# Binder variants against a Hoylesella beta helix protein

The target is the right handed beta helix domain-containing protein from Hoylesella.

Target sequence: MEIKSIERIDETNYQQYLDNGVVVITNTLVEEIDFIGYNFSEKVVIRNCLIRNLHITGCWFEGGLIFEQCVVTDFTEHEMGGHNEEEIHIRYNVFCCFFDSFDCQFHAKVFVHNNIFIKGTSLKGNAGKPFENSFDNGLEEYDNIGKLDLD

Starting minibinder: MVKHGELEVYEEDGSVILNIGEYRIEYTESGEALIYDEETDELIYKFFTPKESLKLHKALVEELEQ

Backbone model:
Amino acid sequence: MEIKSIERIDETNYQQYLDNGVVVITNTLVEEIDFIGYNFSEKVVIRNCLIRNLHITGCWFEGGLIFEQCVVTDFTEHEMGGHNEEEIHIRYNVFCCFFDSFDCQFHAKVFVHNNIFIKGTSLKGNAGKPFENSFDNGLEEYDNIGKLDLD
Amino acid sequence: MVKHGELEVYEEDGSVILNIGEYRIEYTESGEALIYDEETDELIYKFFTPKESLKLHKALVEELEQ
């Protein structure tokens, strides 16, 4: 298995990861993933990566997302996101930072399981407030470590 | 041992160890992730992980130690 190293993946260079119309980022040590404000019509698969900063604020995963077997060390934010017409799967990850997610509209079902949220997440937080995430076809979460309902 | 932010990663006895915050996470050759409380050394939780996870973590340790 060959491990790749790259400083930054963003909307200007992600096309190198297209595999039959699917964005496939695997086995990579990356300092920054920056998809702020970008709308993916493709399915996105991020697997087996060590990521310092994950910036997905305003990022729409219309084609769905598989985010699995990753470690995110310093930063994660998914605000004003979701808009997935296909399923989102977040599984088998370690988030060493607060996983900040709010004001997202998730359409297709979202699965979140077997993750370690070292500092928790706001995924189920902000209950009853305007910035609460919405899950039109449900959120299935199980076997996670850490609080899921922080604000 | 390799440091990447707050994360410490190293190989030990065929496993790869991730130390972060109050946790120690061991990825084993049997396809398990074992999560320990770093202060008490007690096993808190375990779950199955894809077999390829250990190979990836070993490769990352080797790459980072250069």
């Amino acid at each position: 298995m060959e491990i790749k190293s790259i400083e930054r993946i963003d909307e200007t260079n992600y096309q190198q990861y297209l595999d039959n119309g699917v964005v496939v980022i695997t086995n990579t040590l990356v300092e920054e993933i920056d998809f702020i404000g970008y709308n993916f019509s493709e399915k996105v698969v991020i697997r087996n990566c060590l990521i310092r900063n994950l910036h997905i604020t305003g990022c729409w995963f219309e084609g769905g997302l598989i985010f699995e077997q990753c470690v995110v060390t310093d930063f994660t934010e998914h605000e004003m996101g979701g808009h997935n017409e296909e399923e989102i799967h977040i599984r088998y990850n370690v988030f060493c930072c607060f996983f900040d997610s709010f004001d997202c509209q998730f359409h297709a079902k979202v699965f979140v399981h077997n993750n370690i949220f070292i500092k928790g997440t706001s995924l189920k937080g902000n209950a009853g407030k305007p910035f609460e995430n919405s899950f039109d076809n449900g959120l299935e979460e199980y076997d996670n470590i850490g609080k899921l309902d922080l604000d | 041992m390799v440091k990447h932010g707050e994360l410490e990663v190293y190989e030990e006895d065929g496993s790869v160890i991730l130390n972060i915050g109050e946790y120690r996470i061991e990825y084993t050759e049997s396809g398990e992730a074992l999560i320990y409380d770093e202060e008490t050394d007690e096993l808190i939780y375990k779950f199955f992980t894809p077999k390829e996870s250990l190979k990836l973590h070993k490769a990352l340790v080797e790459e980072l130690e250069q």

All structures and binding effects here are computed rather than measured, so they may be mistaken.

## The binder's sheet and helix

Problem: In the starting binder, I25 on strand 4 rests against target V94 and I116. What does I25M do?

Solution: Predicted binding is about the same, so the start remains the running best. Methionine keeps target V94 but loses I116, and small contact gains elsewhere may compensate.

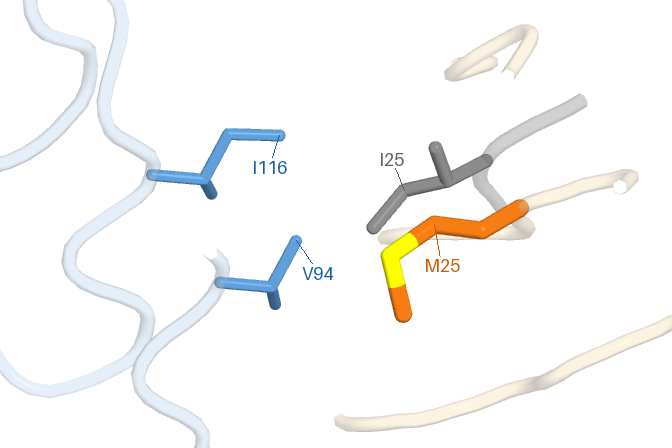
I25M beside target V94 and I116, with the old side chain gray, the new one orange and target residues blue. Dashes in these pictures mark polar contacts in a single prediction; the text counts only contacts that most of the models share.

Problem: Binder S53, on the helix, hydrogen-bonds to target Q69. How does S53V fare?

Solution: The edit is predicted to leave binding essentially unchanged. Valine trades the hydrogen bond for packing against target Q69, suggesting that the bond is dispensable.

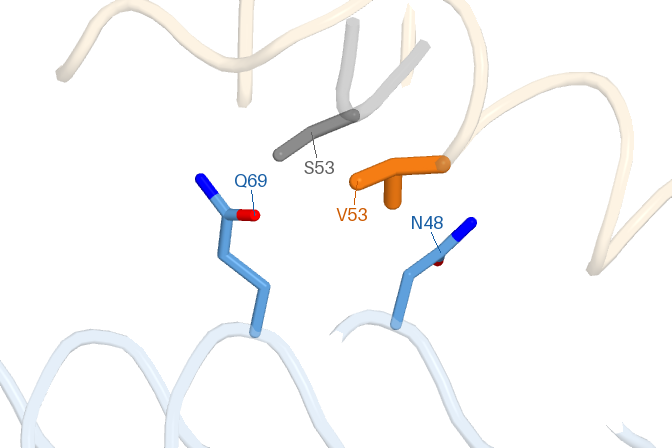
S53V with target N48 and Q69.

Problem: On strand 6, binder F47 lies against target Y92, N114 and I116. What follows from F47K?

Solution: It is predicted to diminish binding. The variant cannot be placed reliably on the target, perhaps because a charged lysine replaces a ring poorly on this largely hydrophobic patch.

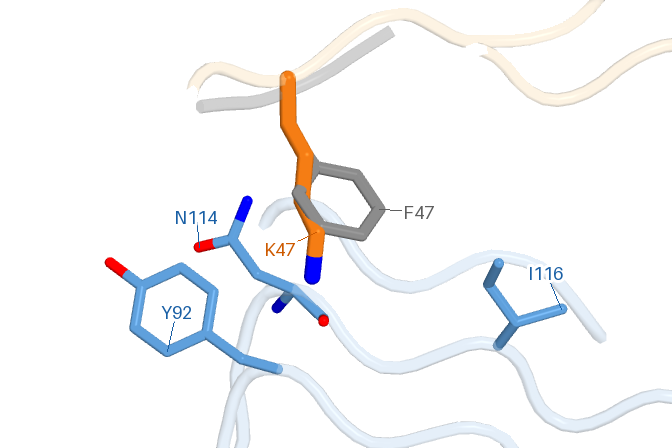
F47K overlaid near target Y92, N114 and I116.

Problem: What if I25F puts a ring where binder I25 meets target V94 and I116?

Solution: The ring is predicted to diminish binding, and no dependable binding arrangement emerges. Since flexible methionine is tolerated, phenylalanine may be too bulky and rigid.

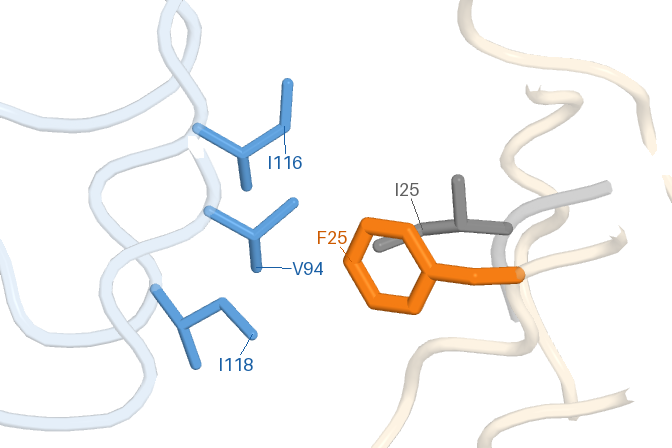
I25F with target V94, I116 and I118.

Problem: Binder L56, on the helix, touches target M1 and N48. What is the effect of L56R?

Solution: Arginine here is predicted to diminish binding. The complex becomes uncertain, possibly because a long, charged side chain is costly to bury.

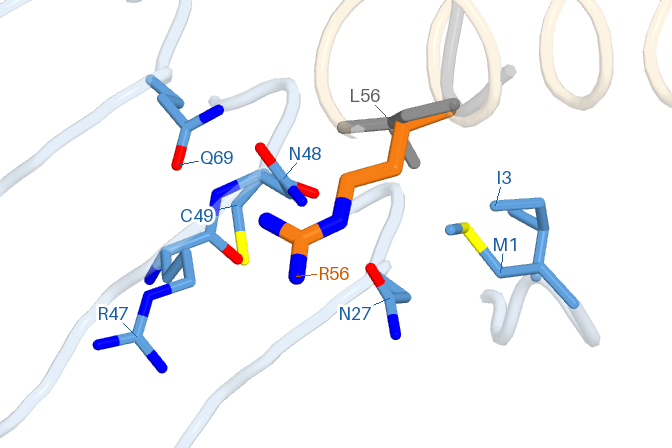
L56R overlaid near target M1, I3, N27 and N48.

Problem: On strand 2, binder L7 leans on target T73. Does L7F make a difference?

Solution: Predicted binding holds steady. Phenylalanine also meets target T73, so the larger side chain apparently fits without adding anything useful.

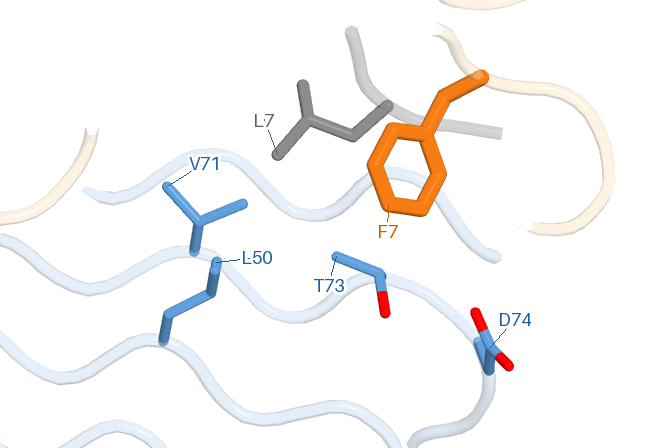
L7F with target L50, V71, T73 and D74.

Problem: Binder F48, on strand 6, only grazes target Y92. What happens with F48K?

Solution: This edit is predicted to boost binding greatly, and the variant becomes the running best. K48 forms a backbone hydrogen bond with target Q69. Binder Y45 bonds to the backbone of target N114, while binder H4 and I44 reach target D74 and I145, respectively. Replacing a little-used hydrophobic ring may let the strand settle better, although binder F47 loses target N114.

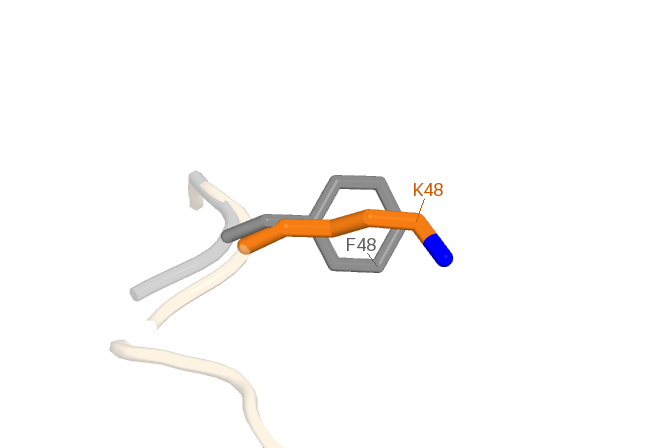
F48K, with the two binders superposed.

Problem: On strand 3, binder I20 sits against target C96 and I118. How does I20Y compare with the running best?

Solution: It is predicted to diminish binding sharply. The binder docks differently, with tyrosine touching target T73 and C96 and hydrogen-bonding to target D74 and the T73 backbone. The ring probably cannot fit the original arrangement, and its new bonds do not seem to repay the shift.

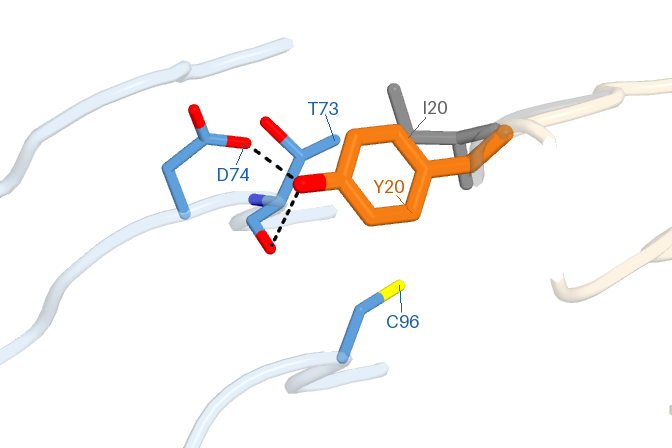
I20Y, superposed, with target T73, D74 and C96.

Problem: Binder Y45, on strand 6, touches target N114 and bonds to its backbone, while binder S53 now hydrogen-bonds to target N48. What do Y45P and S53G do together?

Solution: The pair is predicted to diminish binding severely, leaving no reliable model of the complex. Proline can disrupt a strand and glycine can loosen a helix, so either could be responsible.

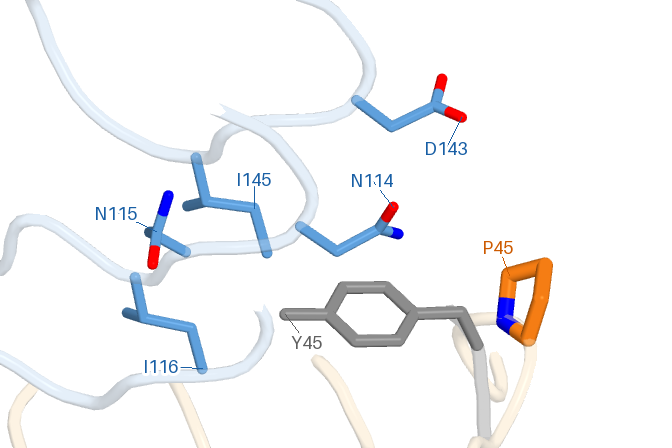
Y45P overlaid near target N114, I116, D143 and I145.

Problem: On the helix, binder K55 contacts target I3, and binder A59 just brushes target I3 and L29. What comes of K55E with A59R?

Solution: Together they are predicted to boost binding, and both join F48K in the running best. Both new side chains rest on target I3, as does binder E52, while binder S53 loses its bond to target N48. Arginine's longer reach or a helix-stabilizing E55–R59 charge pair might help, but neither edit is tested alone.

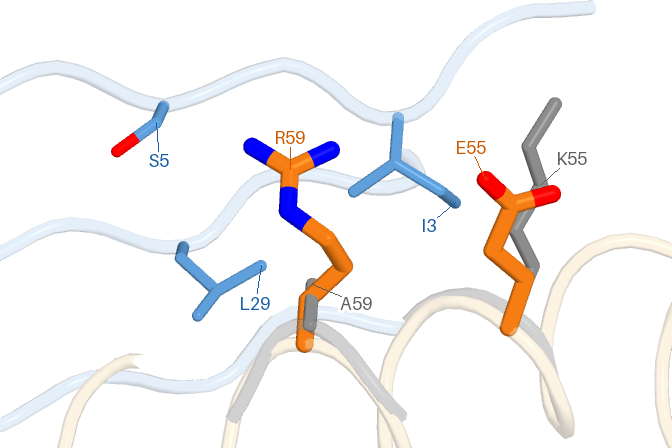
K55E and A59R with target I3, S5 and L29.

## Hydrophobic side chains facing the target

Problem: Binder I35, on strand 5, presses against target I116. Does I35L matter?

Solution: Even this conservative edit is predicted to diminish binding. Leucine retains target I116, but despite some gains elsewhere, binder E6 loses its salt bridge to target K119, and binder L18 and Y23 lose target V71 and I118. Isoleucine's branching near the backbone may hold the sheet in a better position.

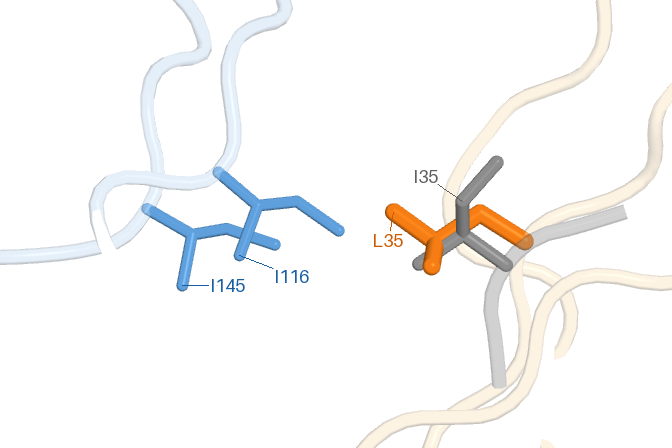
I35L with target I116 and I145.

Problem: Binder L56 is now surrounded by target I3, N27, T28, L29, N48, C49 and L50. What does L56H do?

Solution: Histidine is predicted to diminish binding greatly, and the binder's placement becomes uncertain. A flat, polar ring probably suits this enclosed site poorly.

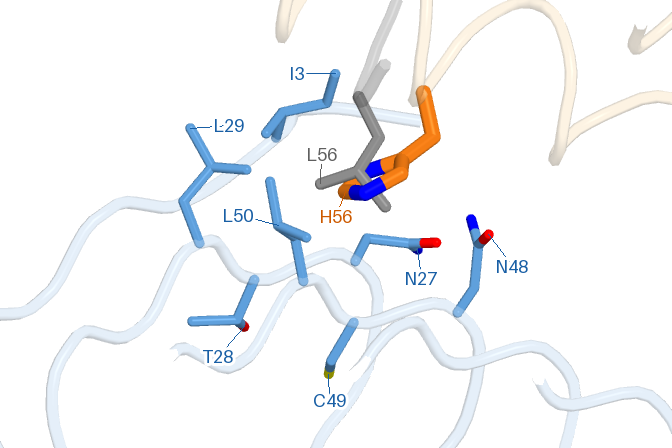
L56H with target I3, N27, L29, N48 and L50.

Problem: Binder Y23, on strand 4, covers target I118 and I145, while binder L56 fills the pocket around target L29 and N48. How does Y23W with L56N fare?

Solution: The combination is predicted to diminish binding sharply, with no trustworthy docking arrangement. A cost from polar asparagine would match the arginine and histidine results, but tryptophan may contribute too.

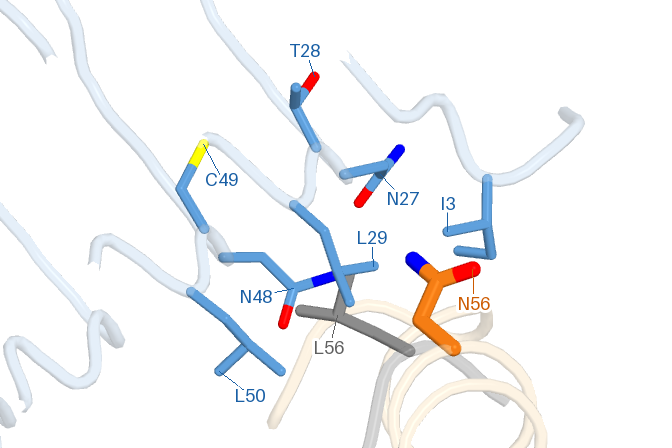
L56N overlaid near target I3, N27, L29, N48 and L50.

Problem: What if I20V shortens binder I20, which touches target C96 and I118?

Solution: Predicted binding barely moves, and the running best keeps isoleucine. Valine preserves both contacts and adds target V94, suggesting that a compact hydrophobic side chain suffices.

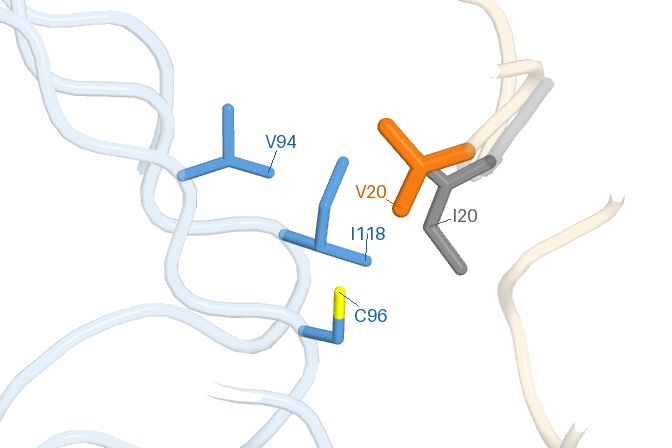
I20V with target V94, C96 and I118.

Problem: Binder L60, on the helix, now meets target L50. What is the effect of L60Y?

Solution: Tyrosine is predicted to boost binding strongly and is carried into the running best. It spans target L29 and L50, probably covering this hydrophobic surface more fully. Binder H4 gains target R52 and T73, and binder E63 hydrogen-bonds to target S5, although a few other helix contacts lapse.

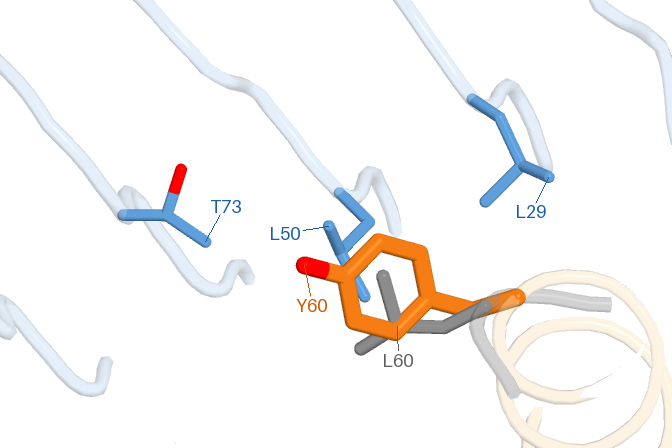
L60Y with target L29, L50 and T73.

Problem: Binder I20 still lies on target C96 and I118. What follows from I20E?

Solution: The edit is predicted to diminish binding. Glutamate forms a salt bridge with target K119 but gives up both packing contacts, which appear to be worth more than the charge pair.

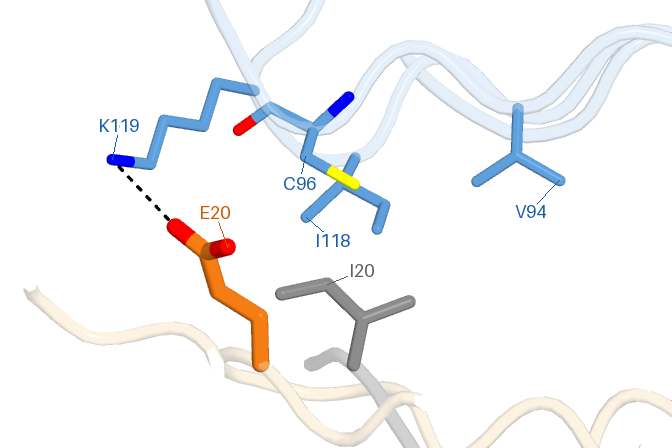
I20E with target V94, C96, I118 and K119.

## The first strand, the last strand and the helix

Problem: On strand 1, binder H4 touches target R52, T73 and D74 and hydrogen-bonds to that aspartate. How does H4T compare?

Solution: This variant is predicted to diminish binding. Threonine makes no lasting contact with the target, probably because it is too short to reach these polar loop residues.

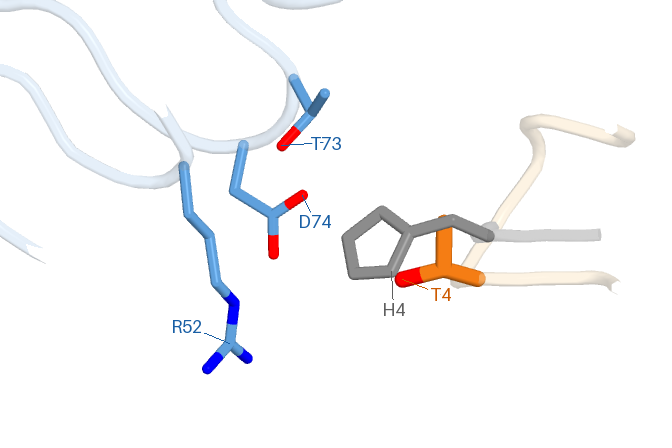
H4T with target R52, T73 and D74.

Problem: Binder F47 now rests on target Q69 and Y92, and binder L56 nestles among target I3, N27, T28, L29, N48 and C49. What do F47K and L56I do?

Solution: Jointly they are predicted to diminish binding greatly. Lysine keeps only target Y92, while isoleucine retains all of leucine's partners. F47K is a plausible cause given its earlier result alone, but isoleucine's different shape could add to the loss.

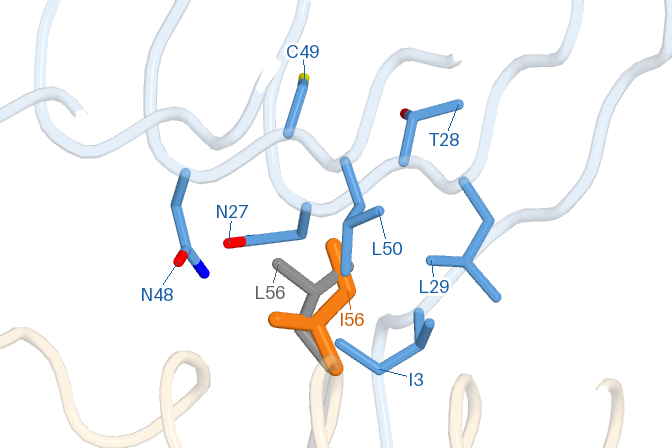
L56I with target I3, N27, T28, L29, N48 and C49.

Problem: Binder H4 engages target R52, T73 and D74, and binder E55 touches target I3. What happens with H4L and E55W?

Solution: These edits are predicted to diminish binding severely. Tryptophan reaches target M1 as well as I3, but leucine finds no stable partner. Losing histidine's contacts would fit the H4T result, though the two edits' effects cannot be separated.

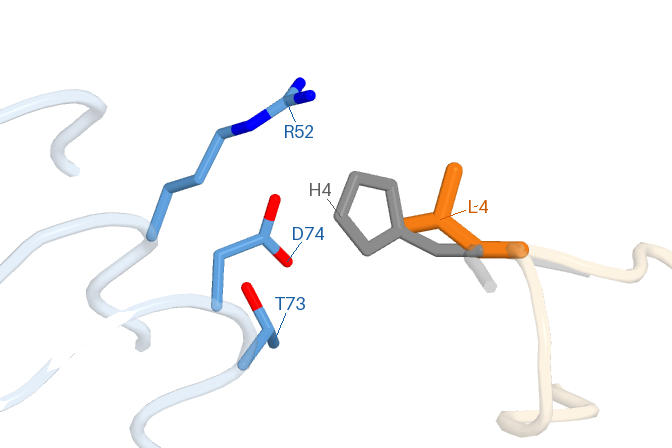
H4L with target R52, T73 and D74.

## The whole interface

The overall best design carries F48K, K55E, A59R and L60Y, which together are predicted to boost binding greatly over the start, with a confidently modelled interface.

Final sequence: MVKHGELEVYEEDGSVILNIGEYRIEYTESGEALIYDEETDELIYKFKTPKESLELHKRYVEELEQ

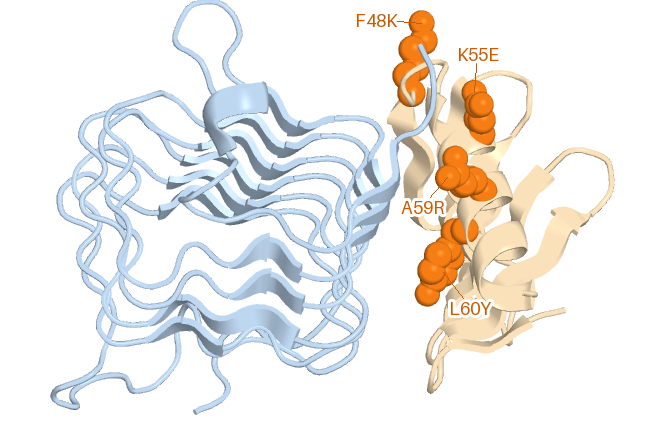
The final complex, with the target pale blue, the binder pale orange and side chains that differ from the start as orange spheres.

On the binder's sheet, the predictions favor aliphatic side chains against target V94, C96, I116 and I118: isoleucine or valine at 20, isoleucine or methionine at 25, and isoleucine at 35. Around these, they favor binder F47 against target Y92, binder K48 with its backbone bond to target Q69, and binder H4 bonded to target D74.

On the helix, they favor leucine at 56 in the pocket around target L29 and N48, tyrosine at 60 across target L29 and L50, and the binder pair E55 and R59 beside target I3.

The binder changes they disfavor are aromatic rings at 20 or 25, charge at 20 or 47, leucine at 35, polar residues at 56, and side chains at 4 that lose histidine's contacts. Proline at 45 combined with glycine at 53 also fares poorly.